# Side-chain swaps in a minibinder for a DUF4351 domain-containing protein

The target is a DUF4351 domain-containing protein from Actinomycetes.

Target sequence: MAVDTSFFTSPLSEEIRDEGRTEGRTEGRASDVLRLLDRRGIPLSEADRERVTSCKDLDTLTRWFDRAITASSAAEVFLDGGPSGG

Starting binder sequence: SIEIIKKQMSFLAEKIKNSGELSQKMLIYFLDFSQDYIIENLGLTEEERKELEDYKMELLLDLVDVYLKKRQ

Modelled complex:
Amino acid sequence: MAVDTSFFTSPLSEEIRDEGRTEGRTEGRASDVLRLLDRRGIPLSEADRERVTSCKDLDTLTRWFDRAITASSAAEVFLDGGPSGG
Amino acid sequence: SIEIIKKQMSFLAEKIKNSGELSQKMLIYFLDFSQDYIIENLGLTEEERKELEDYKMELLLDLVDVYLKKRQ
Repeated sequence: MAVDTSFFTSPLSEEIRDEGRTEGRTEGRASDVLRLLDRRGIPLSEADRERVTSCKDLDTLTRWFDRAITASSAAEVFLDGGPSGG
Repeated sequence: SIEIIKKQMSFLAEKIKNSGELSQKMLIYFLDFSQDYIIENLGLTEEERKELEDYKMELLLDLVDVYLKKRQ
């Protein structure tokens, strides 16, 4: 009579898996932001690059990516307050 | 093989490009789909993964160019 509980997911197990997936997407989004800006010829300072690579908030990185699609300068990408949030 | 993955990414990029729904949201969708597909394919070497990431970015840049031109 042995019940293998390795099949059961727990809230903690789900959080660990979700956290790993989120970290991978976060790192990928940061890389995509940098690569997009580089390919579009938008110069980034060392501080700008550190700001992107150290960011762990996927929503923030997605917002920067959205801006990087149309931005003409790094300042437009990193504008604090955002278009709708002030 | 990575050629099949490349064709799948290209197919998605073409559908997005031709759909009339090309938007910043669809560009993010393309990135997320492609990234998840690359990550979830556990048989890739690091060299293959890099090649796929480079290819993904080339497709993205093409989509961005079309997107920016349509905004004119």

Every structure and change in binding described here is predicted, not measured.

## Binder helix 2 and the target's glycines

Round 1 introduces Q35M/K56R, which likely leaves complex formation about where it was. On binder helix 2, Q35 only grazes target G24, R25, G28 and R29, whereas methionine settles against G28, where the absence of a side chain exposes the backbone. On helix 3, R56 keeps the lysine's salt bridge to target D32. The binder shifts, bringing its L31 against target R29 and its I39 against target R21 and G24, without a clear benefit. The starting design remains the reference, the best design so far, on which each round builds.

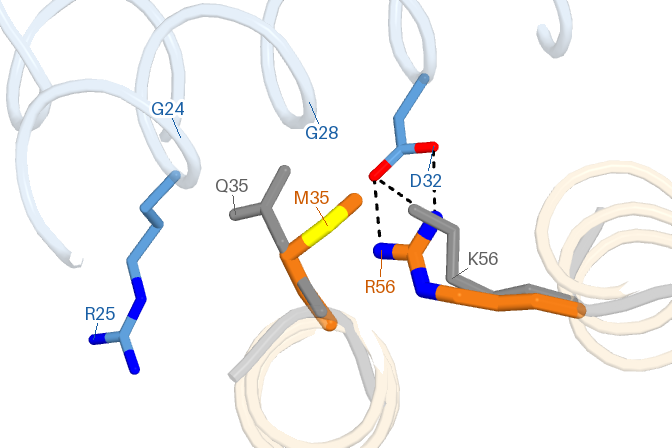
Q35M/K56R near target G24, R25, G28 and D32, with the old binder overlaid on the new pose, old side chains gray, new ones orange and target residues blue. Dashes in these pictures mark polar contacts in a single prediction; only those that persist from model to model count as bonds in the text.

In round 2, our calculations indicate that L12K/Q35A is roughly neutral toward complex formation. Binder position 12, on helix 1, has no lasting contact with the target as either residue, and alanine gives up the glutamine's light touch. Binder I39 gains contact with target G24, and binder E40 pairs with target R21. Q35 seems to contribute little at this stage, and the reference stands.

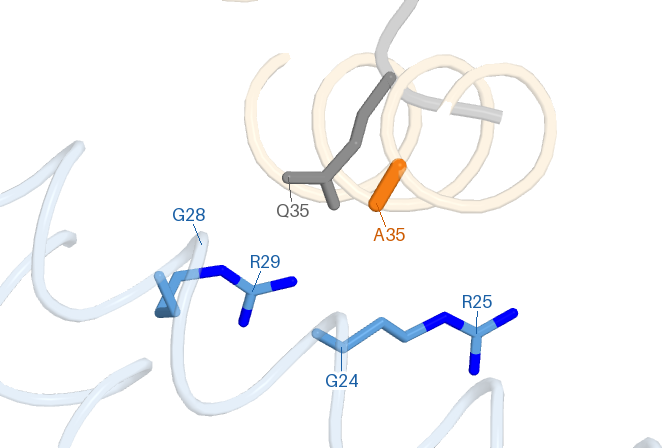
Q35A beside target G24, R25, G28 and R29.

## The end of binder helix 3 and target I69

If L68P is introduced, as in round 3, the predicted verdict for binding is little change. Binder L68 rests on target T70, and proline loses that contact, while salt bridges appear from binder E40 to target R21 and from binder D54 to target R39. Proline usually disrupts a helix, but may cost little so near the chain's end. The swap is not kept.

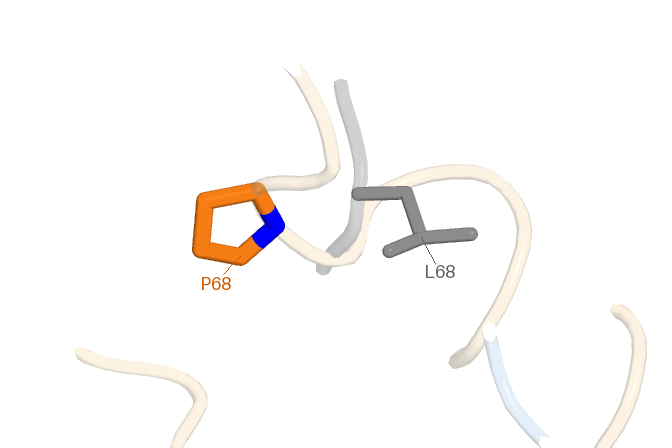
L68P, with the old binder overlaid on the new pose.

In round 4, V64Q likely disfavors complex formation. Binder V64 makes a hydrophobic contact with target I69, and glutamine keeps touching I69 while adding a hydrogen bond to its backbone. However, binder Y67 leaves I69, and binder M57 trades target R35 for L36. A longer, polar side chain may fit poorly here, with the new bond failing to repay the cost of shedding water. V64 stays.

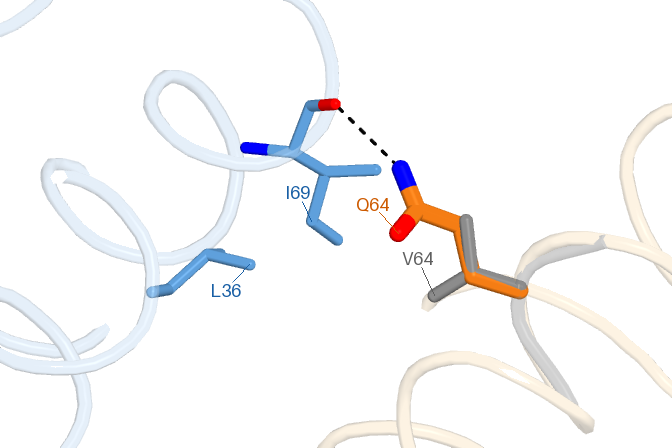
V64Q near target L36 and I69, with the old binder overlaid on the new pose.

For round 5, the calculations indicate that Y67K makes little difference to complex formation. The tyrosine lies against target I69, while lysine finds no stable partner. Binder D54 replaces E58 in pairing with target R39, and binder M57 reaches target L36. The reference is unchanged. Since the tyrosine contact appears dispensable here, its loss alone probably does not explain round 4.

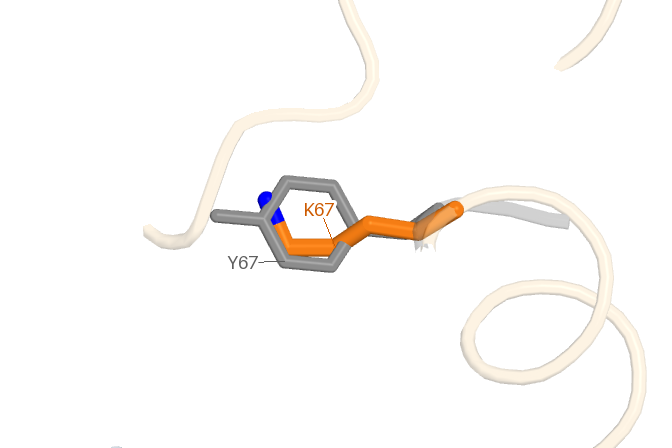
Y67K, with the old binder overlaid on the new pose.

With V64W in round 6, the predicted verdict is impaired binding. Tryptophan keeps the contact with target I69, hydrogen bonds to its backbone and extends to target R40, while binder Y67 again comes off I69. Both replacements for valine are larger and both fare worse despite added contacts, which suggests that this site prefers a compact side chain. The reference keeps V64.

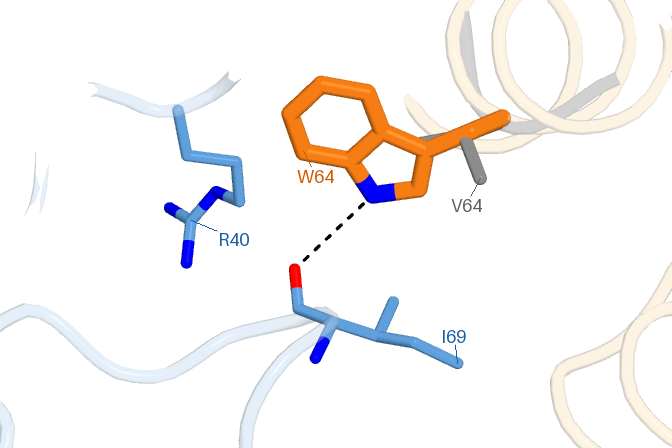
V64W near target R40 and I69, with the old binder overlaid on the new pose.

## Along the target's arginine-rich helix

Round 7 tries Q35Y, which likely leaves complex formation unaffected. In place of the glutamine's glancing contacts, the ring lies on target G24 and R25, and the tyrosine hydrogen bonds to the G24 backbone. Elsewhere, binder E58 loses its salt bridge to target R39. Methionine, alanine and tyrosine have all been tolerated at position 35 of the starting design, and none is adopted.

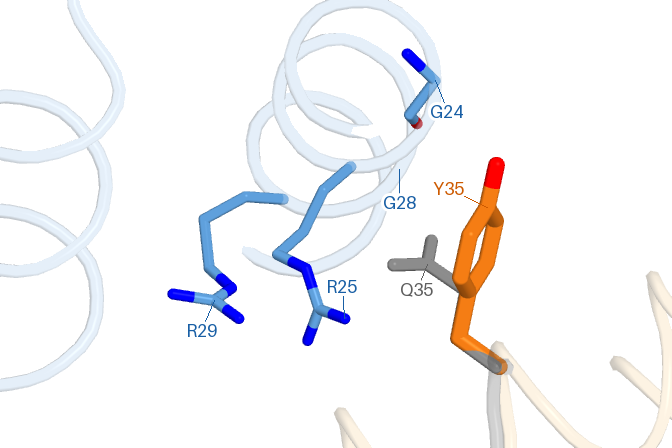
Q35Y beside target G24, R25, G28 and R29.

In round 8, our calculations indicate that L61F favors complex formation. On binder helix 3, leucine leans on target R39, whereas phenylalanine spreads across R35, L36 and R39. Arginine has a hydrocarbon stem and a flat charged tip, both good partners for an aromatic ring, so fuller coverage of this patch plausibly explains the gain.

Other contacts adjust as well. Binder I39, E40 and L68 engage target G24, R21 and I69, respectively, and binder E53 moves away from the like-charged target D32. Binder L27 and E58 let go of target I69 and R39, respectively. The L61F design becomes the reference.

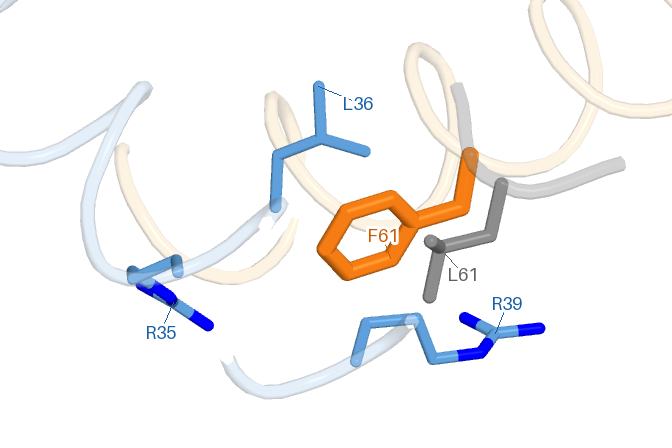
L61F beside target R35, L36 and R39.

## The polar contacts of binder helix 2

If Q24Y is made in round 9, binding is expected to suffer. Binder Q24 sits against target D66 and I69 and hydrogen bonds to the D66 backbone. Tyrosine keeps only the packing against D66, and binder F61 slips off target R35, although binder E53 gains a salt bridge to that arginine. The glutamine's amide probably supplies a precisely placed bond that the ring cannot reproduce. Q24 stays.

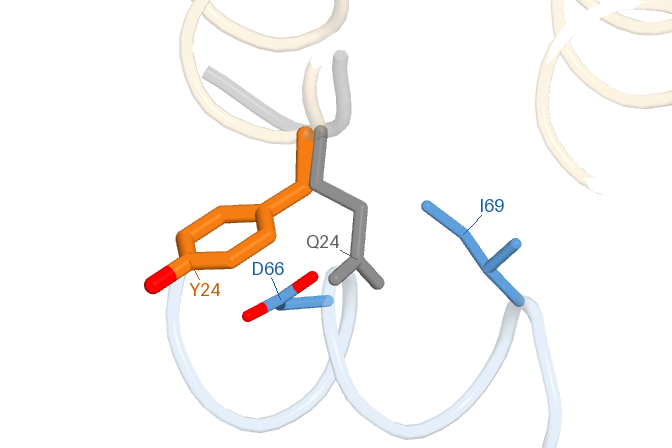
Q24Y beside target D66 and I69.

In round 10, D36N likely favors complex formation. Binder D36 forms salt bridges with target R21 and R25, while the similarly sized but neutral asparagine hydrogen bonds to R25. Binder D32 also releases R25, and binder I28 leaves target R29. In exchange, binder L27 regains target I69, binder Q35 hydrogen bonds to target R29, and binder I39 lies against target R25.

Exposed salt bridges often yield little because water already stabilizes their charges, so giving them up may let helix 2 seat better overall. The reference now carries D36N/L61F.

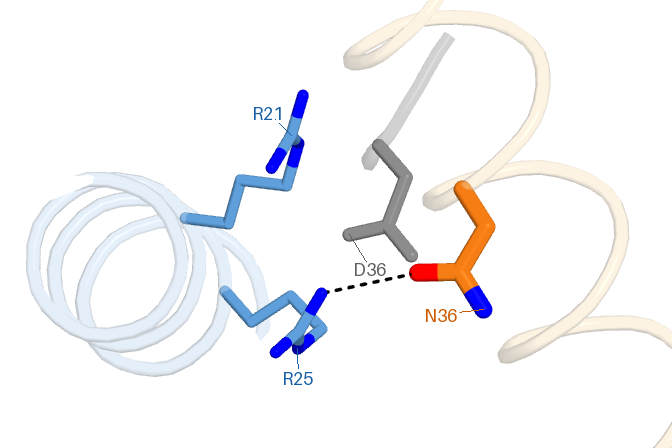
D36N beside target R21 and R25.

For round 11, the calculations indicate that E40R/L68I strongly disfavors complex formation. Binder E40 packs and pairs with target R21, whereas arginine loses that partner and merely brushes target I16 and E19. Binder position 68 makes only faint contact before and after. Placing a positive charge beside the target's arginines is the more plausible cause, especially as L68P was tolerated, but these swaps are not tested separately. Both are discarded.

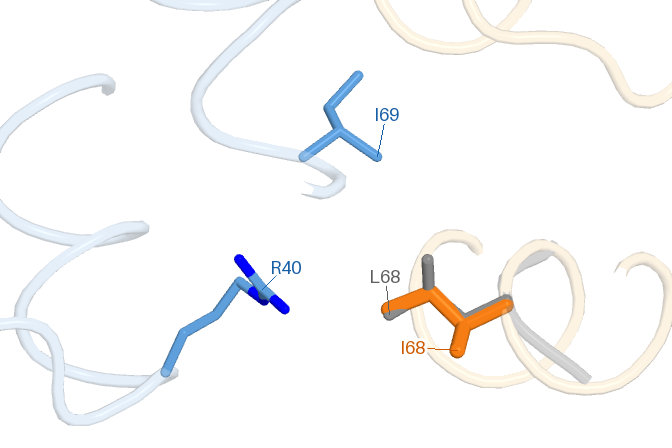
L68I near target R40 and I69, with the old binder overlaid on the new pose.

## Around target L36 and I69

If F61Y/Y67I is introduced in round 12, the predicted verdict is impairment. Binder Y61 still covers target L36 and R39 but loses R35, and binder I67 scarcely reaches target I69, on which the old tyrosine rested. The added hydroxyl at position 61 may shift the ring, though either loss of packing could contribute. The reference stands.

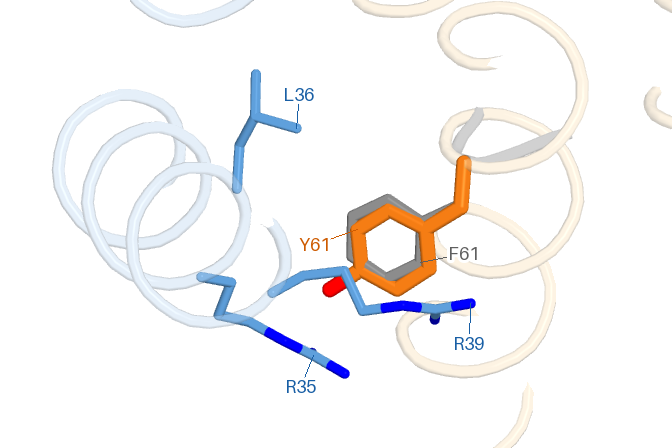
F61Y near target R35, L36 and R39, with the old binder overlaid on the new pose.

Round 13 brings Q24F/E40D, which likely disfavors complex formation by a wide margin. Binder F24 touches target T62, F65, D66 and I69 but cannot make the glutamine's hydrogen bonds to D66. The shorter binder D40 keeps the salt bridge to target R21 without packing against it. The contacts around helix 2 also rearrange, with binder L27 leaving target I69 and binder L31 and Q35 leaving target R29. Blame cannot be divided, but the result agrees with round 9 in suggesting that a ring substitutes poorly for Q24. Neither swap is kept.

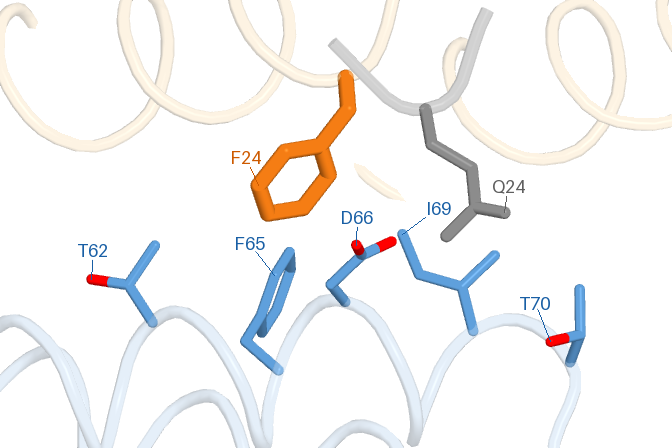
Q24F beside target T62, F65, D66, I69 and T70.

In round 14, our calculations indicate that K25E is about neutral toward complex formation. This position on binder helix 2 has no persistent target contact with either charge. Simply making the binder more negative therefore seems to offer little, even against so many arginines, and K25 stays.

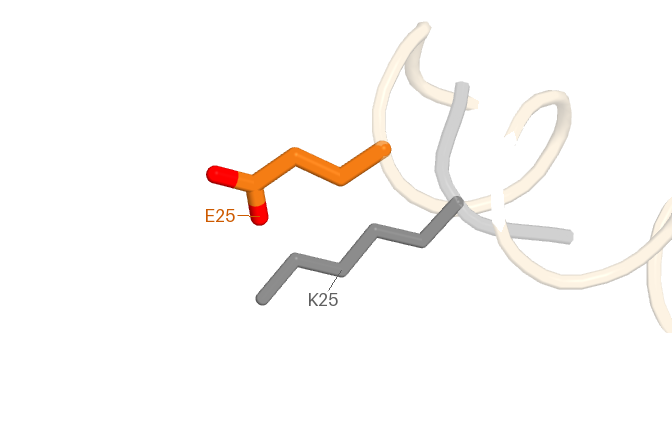
K25E, with no target residue near enough to be drawn.

## Around target D32 and F65

With E53K/Y67S in round 15, binding is predicted to be greatly impaired. On binder helix 3, E53 sits near the like-charged target D32, so lysine might seem an obvious remedy, yet it forms no stable contact. Serine loses the tyrosine's contact with target I69, and binder Q35 loses its bond to target R29. These changes do not readily explain so large a drop, given that Y67K was tolerated earlier. Repulsion between the new lysine and the target's arginines is one possibility. The reference holds.

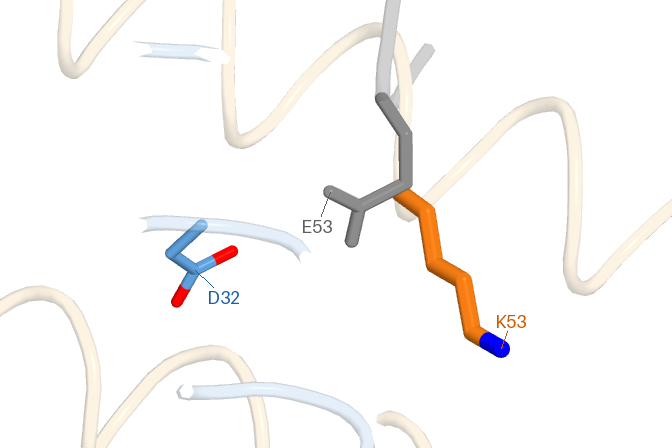
E53K near target D32.

In round 16, I28S/F61Y likely works against complex formation. On binder helix 2, I28 nestles against target T62, F65 and D66, while the small, polar serine only skims F65 and D66. Binder Q24 also loses its bond to the D66 side chain. Binder Y61 hydrogen bonds to the backbone of target R35 but again stops packing against that residue. Poorer nonpolar coverage at either site could be responsible, and both swaps are dropped.

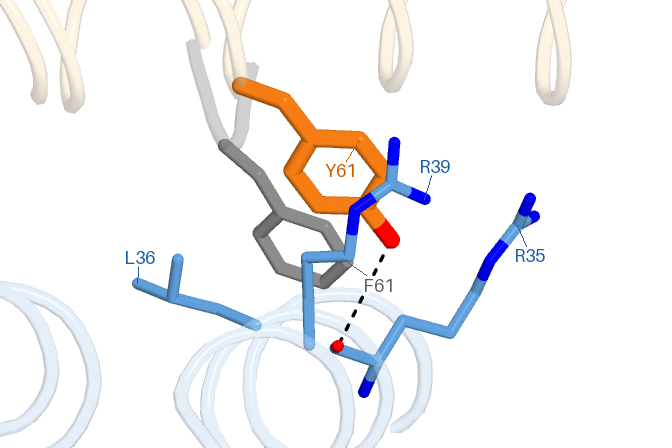
F61Y beside target R35, L36 and R39.

For round 17, the calculations indicate that L31F/I39V strongly disfavors complex formation. On binder helix 2, F31 meets the same target residues as leucine, namely R29, D32 and F65, and V39 keeps target G24 while trading R25 for R21. Binder E40 gains a salt bridge to target R25, but binder Q35 loses its bond to target R29. The larger ring may crowd a site that leucine already fills, although the valine could also matter. The reference is unchanged.

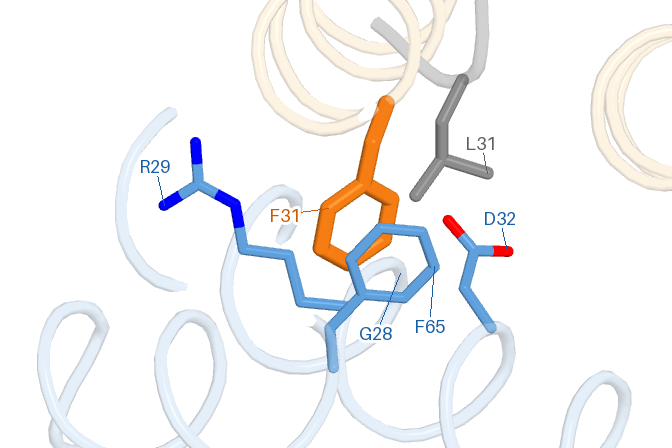
L31F beside target G28, R29, D32 and F65.

If L31F/Q35Y is introduced in round 18, the predicted verdict is severe impairment. Binder F31 again finds no new partners. Binder Y35 lies on target R25 and G28, sacrificing the glutamine's hydrogen bonds to target R29 and D32. Binder I28 and I39 lose target T62 and R25, respectively, while binder V64 regains target I69. L31F is the common suspect in this round and the previous one, but Q35 now has bonds it lacked in round 7, so replacing it may no longer be harmless. Neither swap is retained.

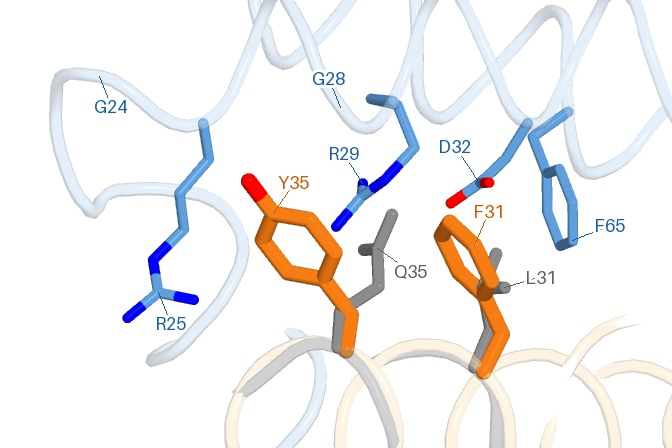
L31F/Q35Y near target G24, R25, G28, R29, D32 and F65, with the old binder overlaid on the new pose.

In round 19, L42V/K56R likely favors complex formation. Binder position 42 lies in a loop and has no sustained target contact as either residue. Binder R56 preserves the salt bridge to target D32 while approaching the like-charged target R29, and binder E40 adds a salt bridge to target R25. The contacts do not clearly explain the gain, since K56R was part of a neutral pair in round 1 and the same E40 bridge appeared in round 17. The swaps enter the reference together.

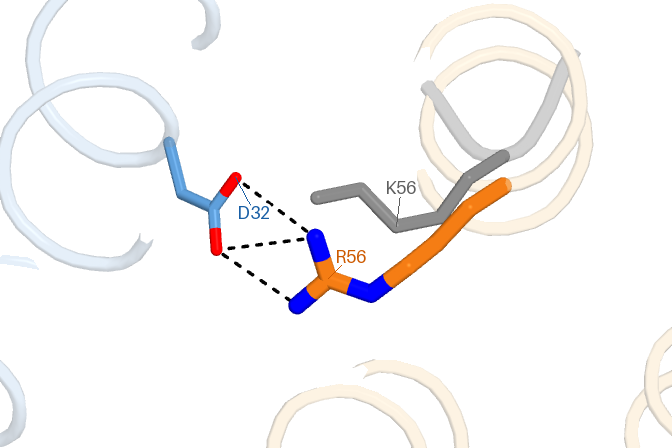
K56R beside target D32.

## The interface as a whole

The best design carries D36N/L42V/K56R/L61F. It is predicted to bind far better than the starting design, and its interface is modelled with confidence.

Final binder sequence: SIEIIKKQMSFLAEKIKNSGELSQKMLIYFLDFSQNYIIENVGLTEEERKELEDYRMELLFDLVDVYLKKRQ

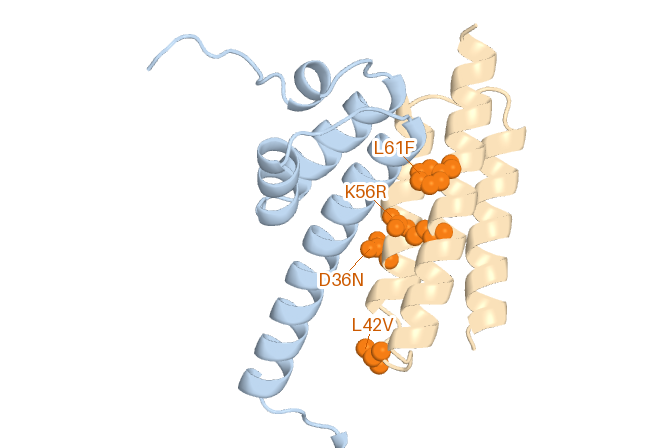
The final complex, with the target pale blue, the binder pale orange and the D36N/L42V/K56R/L61F side chains as orange spheres.

The predictions favor a binder that covers the target's nonpolar surface with well-sized side chains. Binder I28, L31 and L60 gather on target F65, binder L27 and Y67 meet target I69, and binder M57 lies across target D32 and R35. Phenylalanine is the preferred residue tried at binder position 61, spanning target R35, L36 and R39.

Around this packing, the predictions favor carefully placed polar groups: glutamine at binder position 24 for target D66, neutral asparagine at 36 for target R25, and glutamate at 40 for target R21 and R25. Binder Q35 hydrogen bonds to target R25 and R29. Binder D32, D54 and D65 pair with target R29, R35 and R39, respectively, while binder R56, favored in company with V42, pairs with target D32.

Single swaps argue against tyrosine at binder position 24 and larger side chains at 64. Paired swaps caution, less directly, against phenylalanine at 24 or 31, serine at 28, tyrosine at 61 and positive charge at 40 or 53. Across these predictions, an added hydrogen bond or salt bridge is no assurance of improvement, so judge each swap by how the whole interface settles around it.